# Changes to a minibinder against a DUF4878 domain-containing protein

The target was a DUF4878 domain-containing protein from Bdellovibrionota.

Target sequence: MKLNLLVIMFLSLSFGCTKKMGPEESLREFVRLSINGKMDKSTLLDSTTGNLKNELDALDEDQMSKYLKVEGASRDSFRVNLNNCQPTICFLTYTLKYEQSSNGAKSFDVELKKMAELRLVEEKWLLADITDIKTYYQAEQPIEP

Starting minibinder: MKITLKLLDEIKLEEATIRRYKVYVKFDDDPDEDEEEELDVLVVVTKGGEALFAVENGKDFTNDDILEILEYLLEQQQ

Predicted starting complex, target first:
């Protein structure tokens, strides 16, 4: 019995070691890491290519904070709305919803809509560009008339 | 920061008022720059006081800057 368990475990390790993330999964991970502040500049550059990589590489410390921290934010949801993929390039329109609070002011529900271009580079889907479509903010408390 | 608003359009509907602004922002820590940064904000306020903001051209602003601008816009709707 113990020998059979060892063989099963080795076989599982051999078959379960595939780490192929599709373009949607790669985008989701990138967004998750960016918002959680768990992505440094080096990791960010390794996850990107093309125009986006060049733009990020050129940022100074203050500008980089745009991508690494959103103070008072928590990620509520991520959804890909449209998917237009070819074998080596994908255009994904996505929505990111989260709650943002400010210091001493009202909290806002935020809905970001963006389009990401991803390219397949050496078996990895890297972000080549992000285009802002629109950002919506809703004050969580109504204003009193 | 110093915020200047230009009201571009206003539509008063039965259940909501829609205002479109061009927002000009001048940062205090840039004394050598004459130019203002700008963004577009559409504001919808319902009869119940719900406020929705749609922001365009906000790439040059930090999240904290955007929230400060939106708080200012909220005050202007009252």
């Amino acid at each position: 019995m113990k020998l059979n368990l060892l063989v099963i475990m080795f076989l599982s390790l051999s078959f379960g070691c595939t780490k192929k993330m599709g373009p949607e999964e790669s985008l989701r991970e990138f967004v998750r890491l960016s918002i959680n502040g768990k992505m440094d500049k080096s990791t960010l550059l390794d996850s990107t290519t093309g125009n986006l990589k060049n733009e990020l590489d050129a940022l100074d410390e203050d500008q980089m904070s745009k991508y690494l921290k959103v103070e008072g934010a928590s990620r509520d949801s991520f959804r890909v709305n449209l998917n237009n993929c070819q074998p080596t390039i994908c255009f994904l329109t996505y929505t990111l919803k989260y709650e943002q609070s400010s210091n001493g002011a009202k909290s806002f529900d935020v809905e970001l809509k963006k389009m990401a271009e991803l390219r397949l580079v050496e078996e990895k889907w890297l972000l080549a560009d992000i285009t802002d479509i629109k950002t919506y903010y809703q004050a969580e408390q109504p204003i009193e008339p | 920061m110093k915020i200047t608003l230009k009201l571009l359009d206003e539509i008063k509907l039965e259940e909501a008022t829609i205002r479109r602004y061009k927002v000009y922002v001048k940062f205090d820590d840039d004394p050598d720059e004459d130019e203002e940064e700008e963004l577009d904000v559409l504001v919808v306020v319902t009869k119940g006081g719900e406020a929705l903001f749609a922001v365009e051209n906000g790439k040059d602003f930090t999240n904290d800057d955007i929230l400060e601008i939106l708080e200012y816009l909220l005050e202007q709707q009252q």

All the structures described here were computed rather than measured, as was every gain, loss or lack of effect.

## Candidate 1: N63Q

Changing N63 to glutamine in the binder's helix left computed binding about the same. The asparagine had no lasting contact with the target. The longer glutamine reached the target's Y98 and Y137, hydrogen bonding to both, and lay against Q100 and Y137. Polar groups can also hydrogen bond to water, which may be why these new bonds brought no net benefit. The starting design remained the parent, the design on which further changes were made.

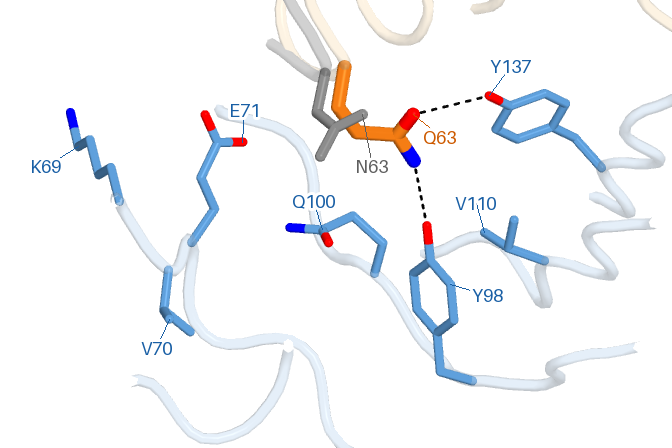
N63Q near target Y98, Q100 and Y137, with the old side chain in gray, the new one in orange and the target's residues in blue. Each close-up shows one of several predicted models, with close polar atoms joined by dashes; the text follows the consensus of the predictions, so the two can differ.

## Candidate 2: V55I

V55I was computed to be favorable. This position lies in the binder's fourth strand, which paired with a target strand through backbone hydrogen bonds. Valine and isoleucine both bonded to the backbone of target T135 and rested against Y137, so no new partner accounted for the gain, and binder L67 even lost touch with Y137. Isoleucine keeps the β-branching that suits a strand while adding a carbon, so it plausibly filled the space beside the aromatic ring better. This candidate became the parent.

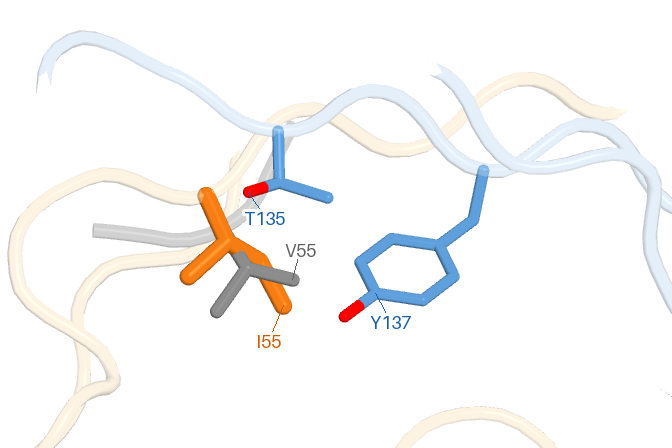
V55I beside target T135 and Y137.

## Candidate 3: E50Y

The calculation was indifferent to E50Y, near the start of the same strand. Glutamate had only grazed target P142, whereas tyrosine settled against Q141 and P142. Elsewhere, binder D64 gained a salt bridge to target K69, and binder L74 lost contact with target A139. Aromatic rings often sit well on proline, but here the added contact brought no clear advantage, and the change was not kept.

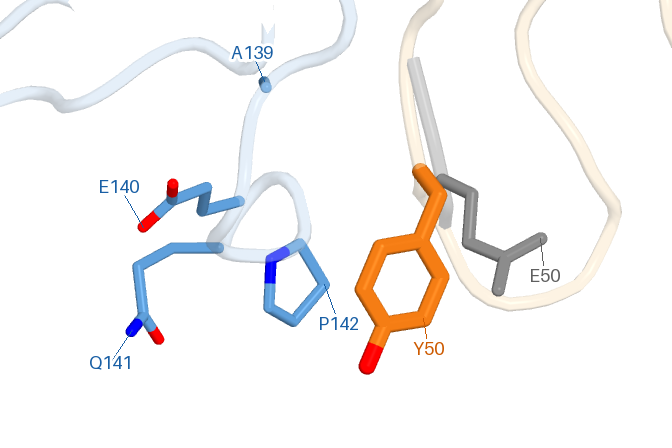
E50Y alongside the target segment from A139 to P142.

## Candidate 4: E56I

With E56I, computed binding went down sharply. Glutamate, at the far end of the pairing strand, had lain along target K134 and formed a salt bridge with it. Isoleucine merely brushed I133 and K134. The likely cost was replacing a charged partner for the lysine with a nonpolar side chain that found little to nestle against. The parent kept E56.

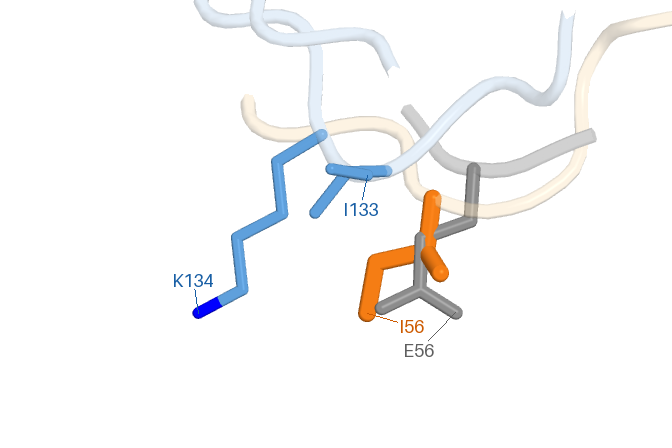
E56I near target I133 and K134.

## Candidate 5: D64N

D64N, in the binder's helix, made no appreciable difference to the modelled interface. In the starting design the aspartate had sat near target E71, so removing its charge could have eased a repulsion. In this comparison, however, neither aspartate nor asparagine held a consistent contact with the target, which fits the neutral result. D64 stayed.

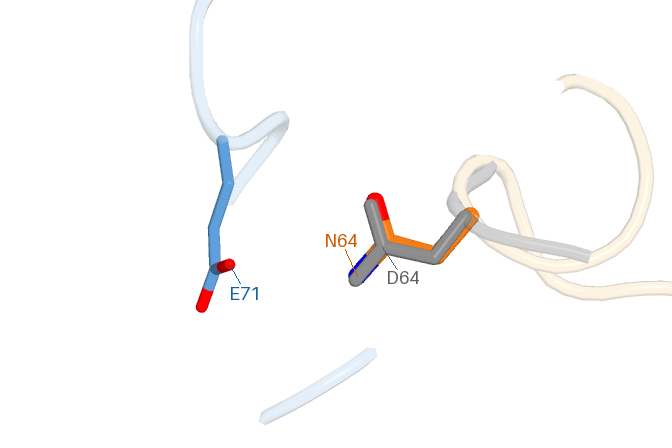
D64N and the nearby target residue E71.

## Candidate 6: G48E, E50Y and G58P

Together, G48E, E50Y and G58P were predicted to be neutral. In the loop before the pairing strand, G48 had skimmed target P142 and I143, and glutamate skimmed only P142. Y50 again lay against target Q141 and P142. In the loop after the strand, proline met target D132, where glycine had made no lasting contact. A neutral total can conceal opposing effects, so neither loop change could be judged individually. The parent was unchanged.

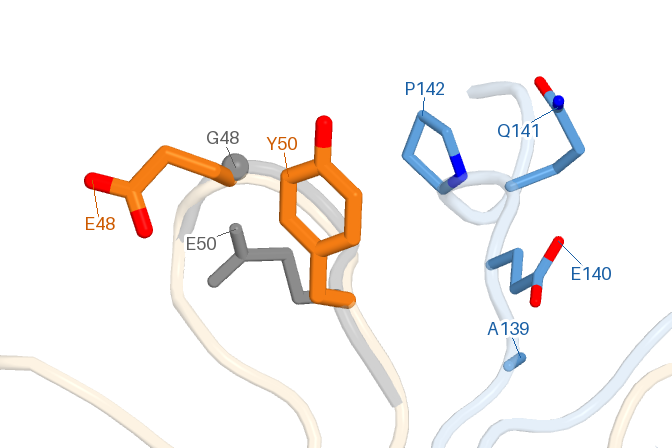
E50Y and G48E near target A139, E140, Q141 and P142.

## Candidate 7: A54N

A54N produced a large predicted loss. Alanine, in the pairing strand, had rested on target Y136. Asparagine kept that contact and added a hydrogen bond to the backbone of T135, but binder E56 lost its hold on target K134, salt bridge included, and binder L74 left target F108. The new bond may have come at the price of a poorer fit for other residues, although the contacts did not establish the cause. The change was discarded.

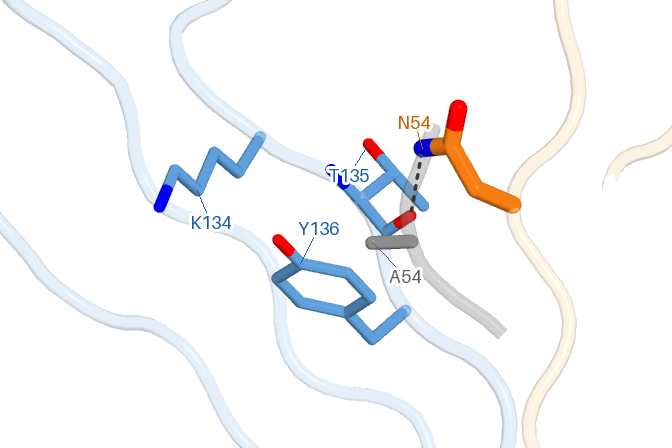
A54N opposite target K134, T135 and Y136.

## Candidate 8: K59Y

The calculation disfavored K59Y, in the loop after the pairing strand. Lysine had made only glancing contact with target D132, while tyrosine lay against it and added a backbone hydrogen bond. Those contacts alone did not explain the loss. One possibility is that a positive charge suited this acidic part of the target better than a neutral ring. K59 was retained.

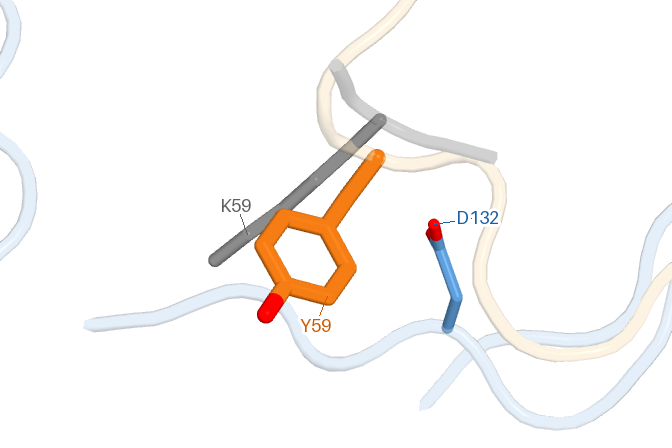
K59Y next to target D132.

## Candidate 9: L52S, A54D and T62S

The modelled interface improved with L52S, A54D and T62S. In the pairing strand, leucine at 52 had contacted target Q138, and the smaller serine contacted both Y136 and Q138. Aspartate at 54 gave up alanine's contact with Y136 and only grazed T135. At loop position 62, threonine and serine both brushed target K66.

Elsewhere, binder I55 gained side-chain contact with target T135, and binder D64 formed a salt bridge with target K69. Binder E56 lost its salt bridge to target K134, so that pairing was dispensable in this setting. Smaller side chains may have let the binder settle differently, but no single change could be credited. All three went into the new parent.

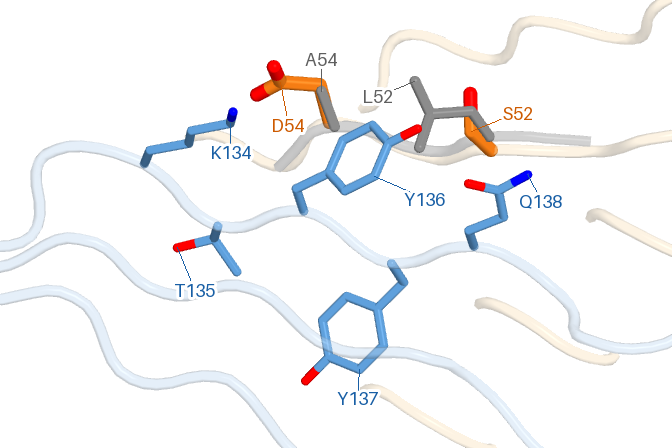
L52S and A54D along the target strand from K134 to Q138.

## Candidate 10: N63D

N63D was computed to be unfavorable. In the current parent, N63 in the helix hydrogen bonded to target Q100. Aspartate lost that bond and made only faint contact with target V70 and Y98. It has nearly the same shape as asparagine, but it cannot donate a side-chain hydrogen bond, and its charge probably suited these uncharged neighbors poorly. The parent stood.

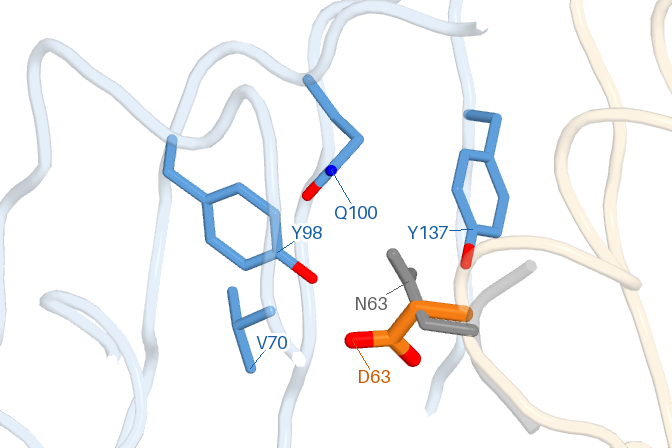
N63D near target V70, Y98, Q100 and Y137.

## Candidate 11: N63Q

On this parent, N63Q gave neither a predicted gain nor a loss. Glutamine gave up the hydrogen bond to target Q100 and lightly touched K69, V70, Y98 and Q100. Since losing the bond was tolerated here, aspartate's charge became the likelier explanation for the previous result. Either neutral amide seemed acceptable, and N63 was kept.

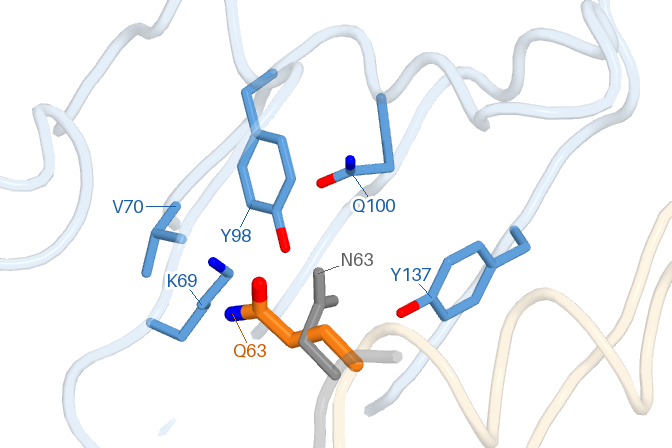
N63Q among target K69, V70, Y98, Q100 and Y137.

## Candidate 12: I55V, L70I and L74W

Computed binding fell steeply with I55V, L70I and L74W. Valine at 55 preserved the contacts with target T135 and Y137, and isoleucine at helix position 70 preserved those with F108 and Y137. Further along the helix, tryptophan at 74 kept A139 and reached K106 and I143, but lost leucine's contact with F108. Binder N63 also lost its bond to target Q100.

Reversing the favorable V55I probably contributed. A β-branched residue in the helix and a bulky ring displaced from F108 could have added to the cost, but these effects were not separated. None of the changes was kept.

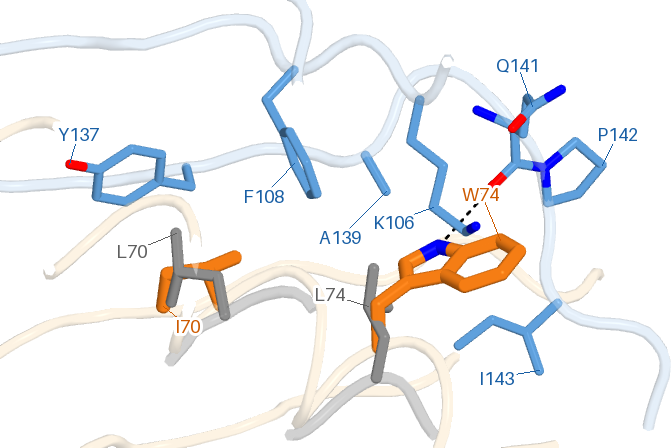
L74W and L70I near target K106, F108, Y137, A139 and I143.

## Candidate 13: G58P

G58P by itself gave a predicted gain. Glycine in this loop had no persistent target contact, whereas the proline ring sat against target D132 and T135. Proline also restricts the backbone, so it may have steadied the loop as it left the pairing strand. Its benefit had not shown in candidate 6, where both the parent and the accompanying changes differed. This candidate became the parent.

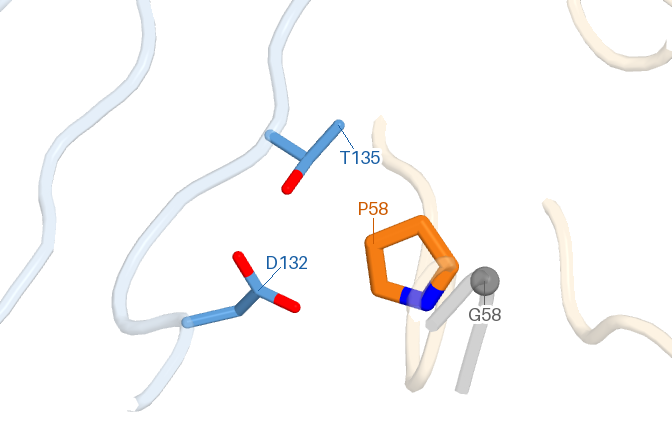
G58P beside target D132 and T135.

## Candidate 14: G48D, N63Q and L67P

The modelled interface deteriorated with G48D, N63Q and L67P. Loop position 48 still just skimmed target P142 and I143. Q63 lay against target V70 and Y98 and reached Q100 through a backbone hydrogen bond, while P67 kept leucine's contacts with Q100, S102 and F108. Binder K59 and D64 lost their salt bridges to target E55 and K69, respectively, though D64 found other partners.

Proline lacks the backbone NH that a helix uses for hydrogen bonding, making L67P a reasonable suspect, especially as N63Q alone had been neutral. It was not tested separately, however. The parent was retained.

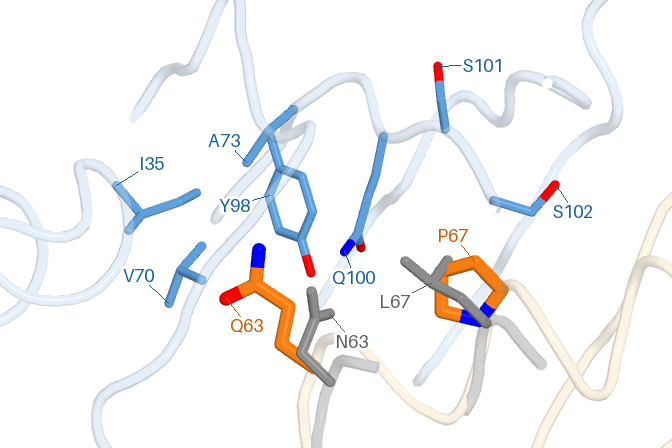
L67P and N63Q near target V70, Y98, Q100 and S102.

## Candidate 15: A51W, D54T and P58E

The combination of A51W, D54T and P58E was strongly disfavored by the calculation. In the pairing strand, W51 kept alanine's backbone bond to target A139, and T54 leaned on K134, which aspartate had only brushed. E58 hydrogen bonded to target T135 and Y137, but replaced proline's snug contact with a negative charge close to D132.

The binder also shifted on the target, and its V45 and G49 both lost hold of target I143. Charge repulsion and the bulk of tryptophan were both plausible causes. These changes were dropped.

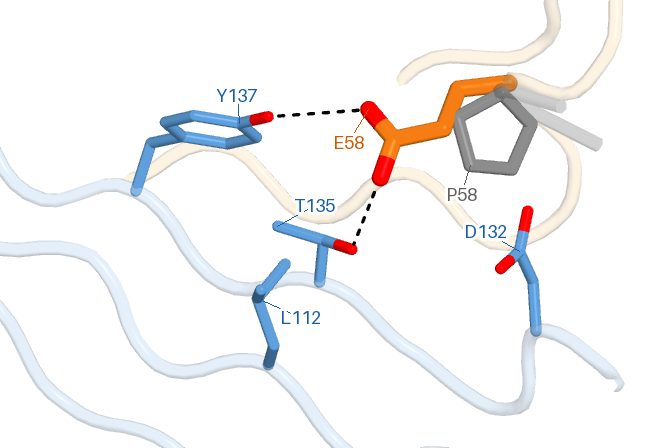
P58E near target L112, D132, T135 and Y137.

## Candidate 16: D54E, I55V and P58S

A large predicted loss followed D54E, I55V and P58S. The longer glutamate at 54 reached target K134 and Y136 and formed a salt bridge with the lysine. Valine at 55 kept its backbone bond and its contact with Y137, but lost side-chain contact with T135. Serine at 58 only grazed D132, where proline had met both D132 and T135. Giving up two individually favorable residues probably outweighed anything the salt bridge offered, although E54 might itself have been costly. The parent stayed in place.

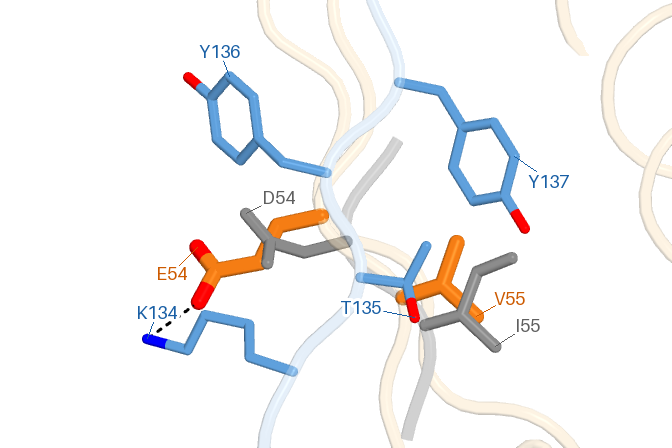
I55V and D54E opposite target K134, T135, Y136 and Y137.

## Candidate 17: F27L, I55V and L67V

Computed binding went down with F27L, I55V and L67V. Loop position 27 had no regular target contact with either side chain. V55 still met target T135 and Y137, and V67 still met Q100, S102 and F108, while binder D64 lost its salt bridge to target K69. The shorter side chains may have fitted the same partners more loosely, and valine suits a helix less well than leucine. The individual contributions remained uncertain, and the changes were not kept.

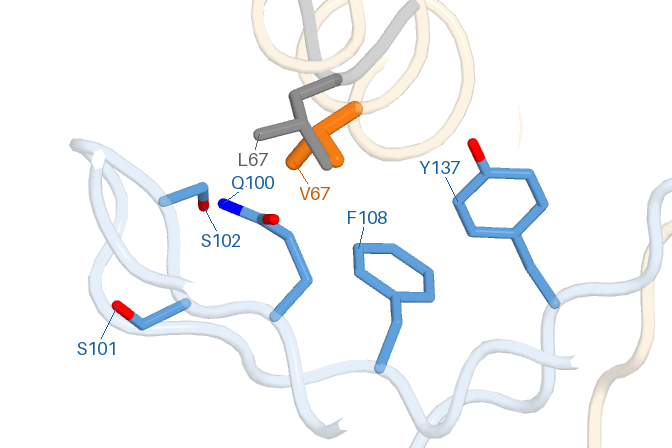
L67V near target Q100, S102, F108 and Y137.

## The resulting design

Candidate 13 was the best design overall, carrying L52S, A54D, V55I, G58P and T62S. Its interface was predicted with confidence, and its computed binding was far better than that of the starting design.

Final sequence: MKITLKLLDEIKLEEATIRRYKVYVKFDDDPDEDEEEELDVLVVVTKGGEASFDIENPKDFSNDDILEILEYLLEQQQ

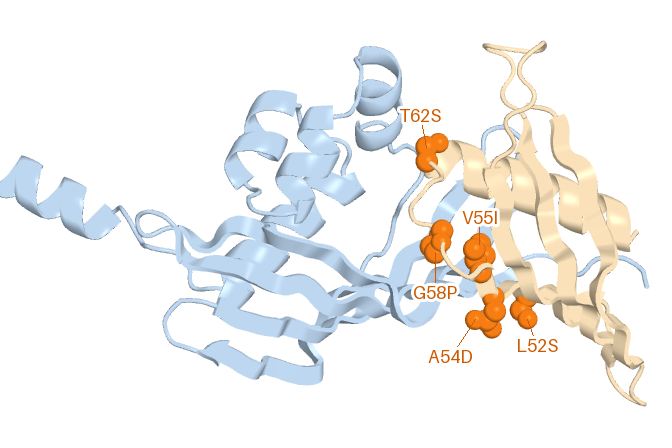
The whole final complex, with the target in pale blue, the binder in pale orange and the side chains that differ from the start as orange spheres.

## What this target wants from a binder

The predictions favored a binder that paired a strand with the target and laid a helix beside it. Binder G49, A51, F53 and I55 made backbone hydrogen bonds with target I143, A139, Y137 and T135, respectively. Nonpolar binder residues F53, I66, L67, L70 and L74 covered the patch around target F108 and Y137, and binder V45 rested on target I143. Several of these were never varied, so their importance was inferred from the structure.

The clearest preferences were for isoleucine over valine at binder position 55 and for proline at 58. Position 63 favored a neutral amide over aspartate, and position 59 favored lysine, which ultimately paired with target E55, over tyrosine. Serine at 52 and 62 and aspartate at 54 were supported only as a group.

The predictions argued against isoleucine at 56 and asparagine at 54. With less certainty, because the changes came in combinations, they also argued against glutamate at 58, tryptophan at 51 or 74, and proline or β-branched residues in place of the helix leucines. Extra hydrogen bonds or salt bridges did not reliably raise computed binding, and the gains traceable to single changes came from modest nonpolar additions near target D132, T135 and Y137.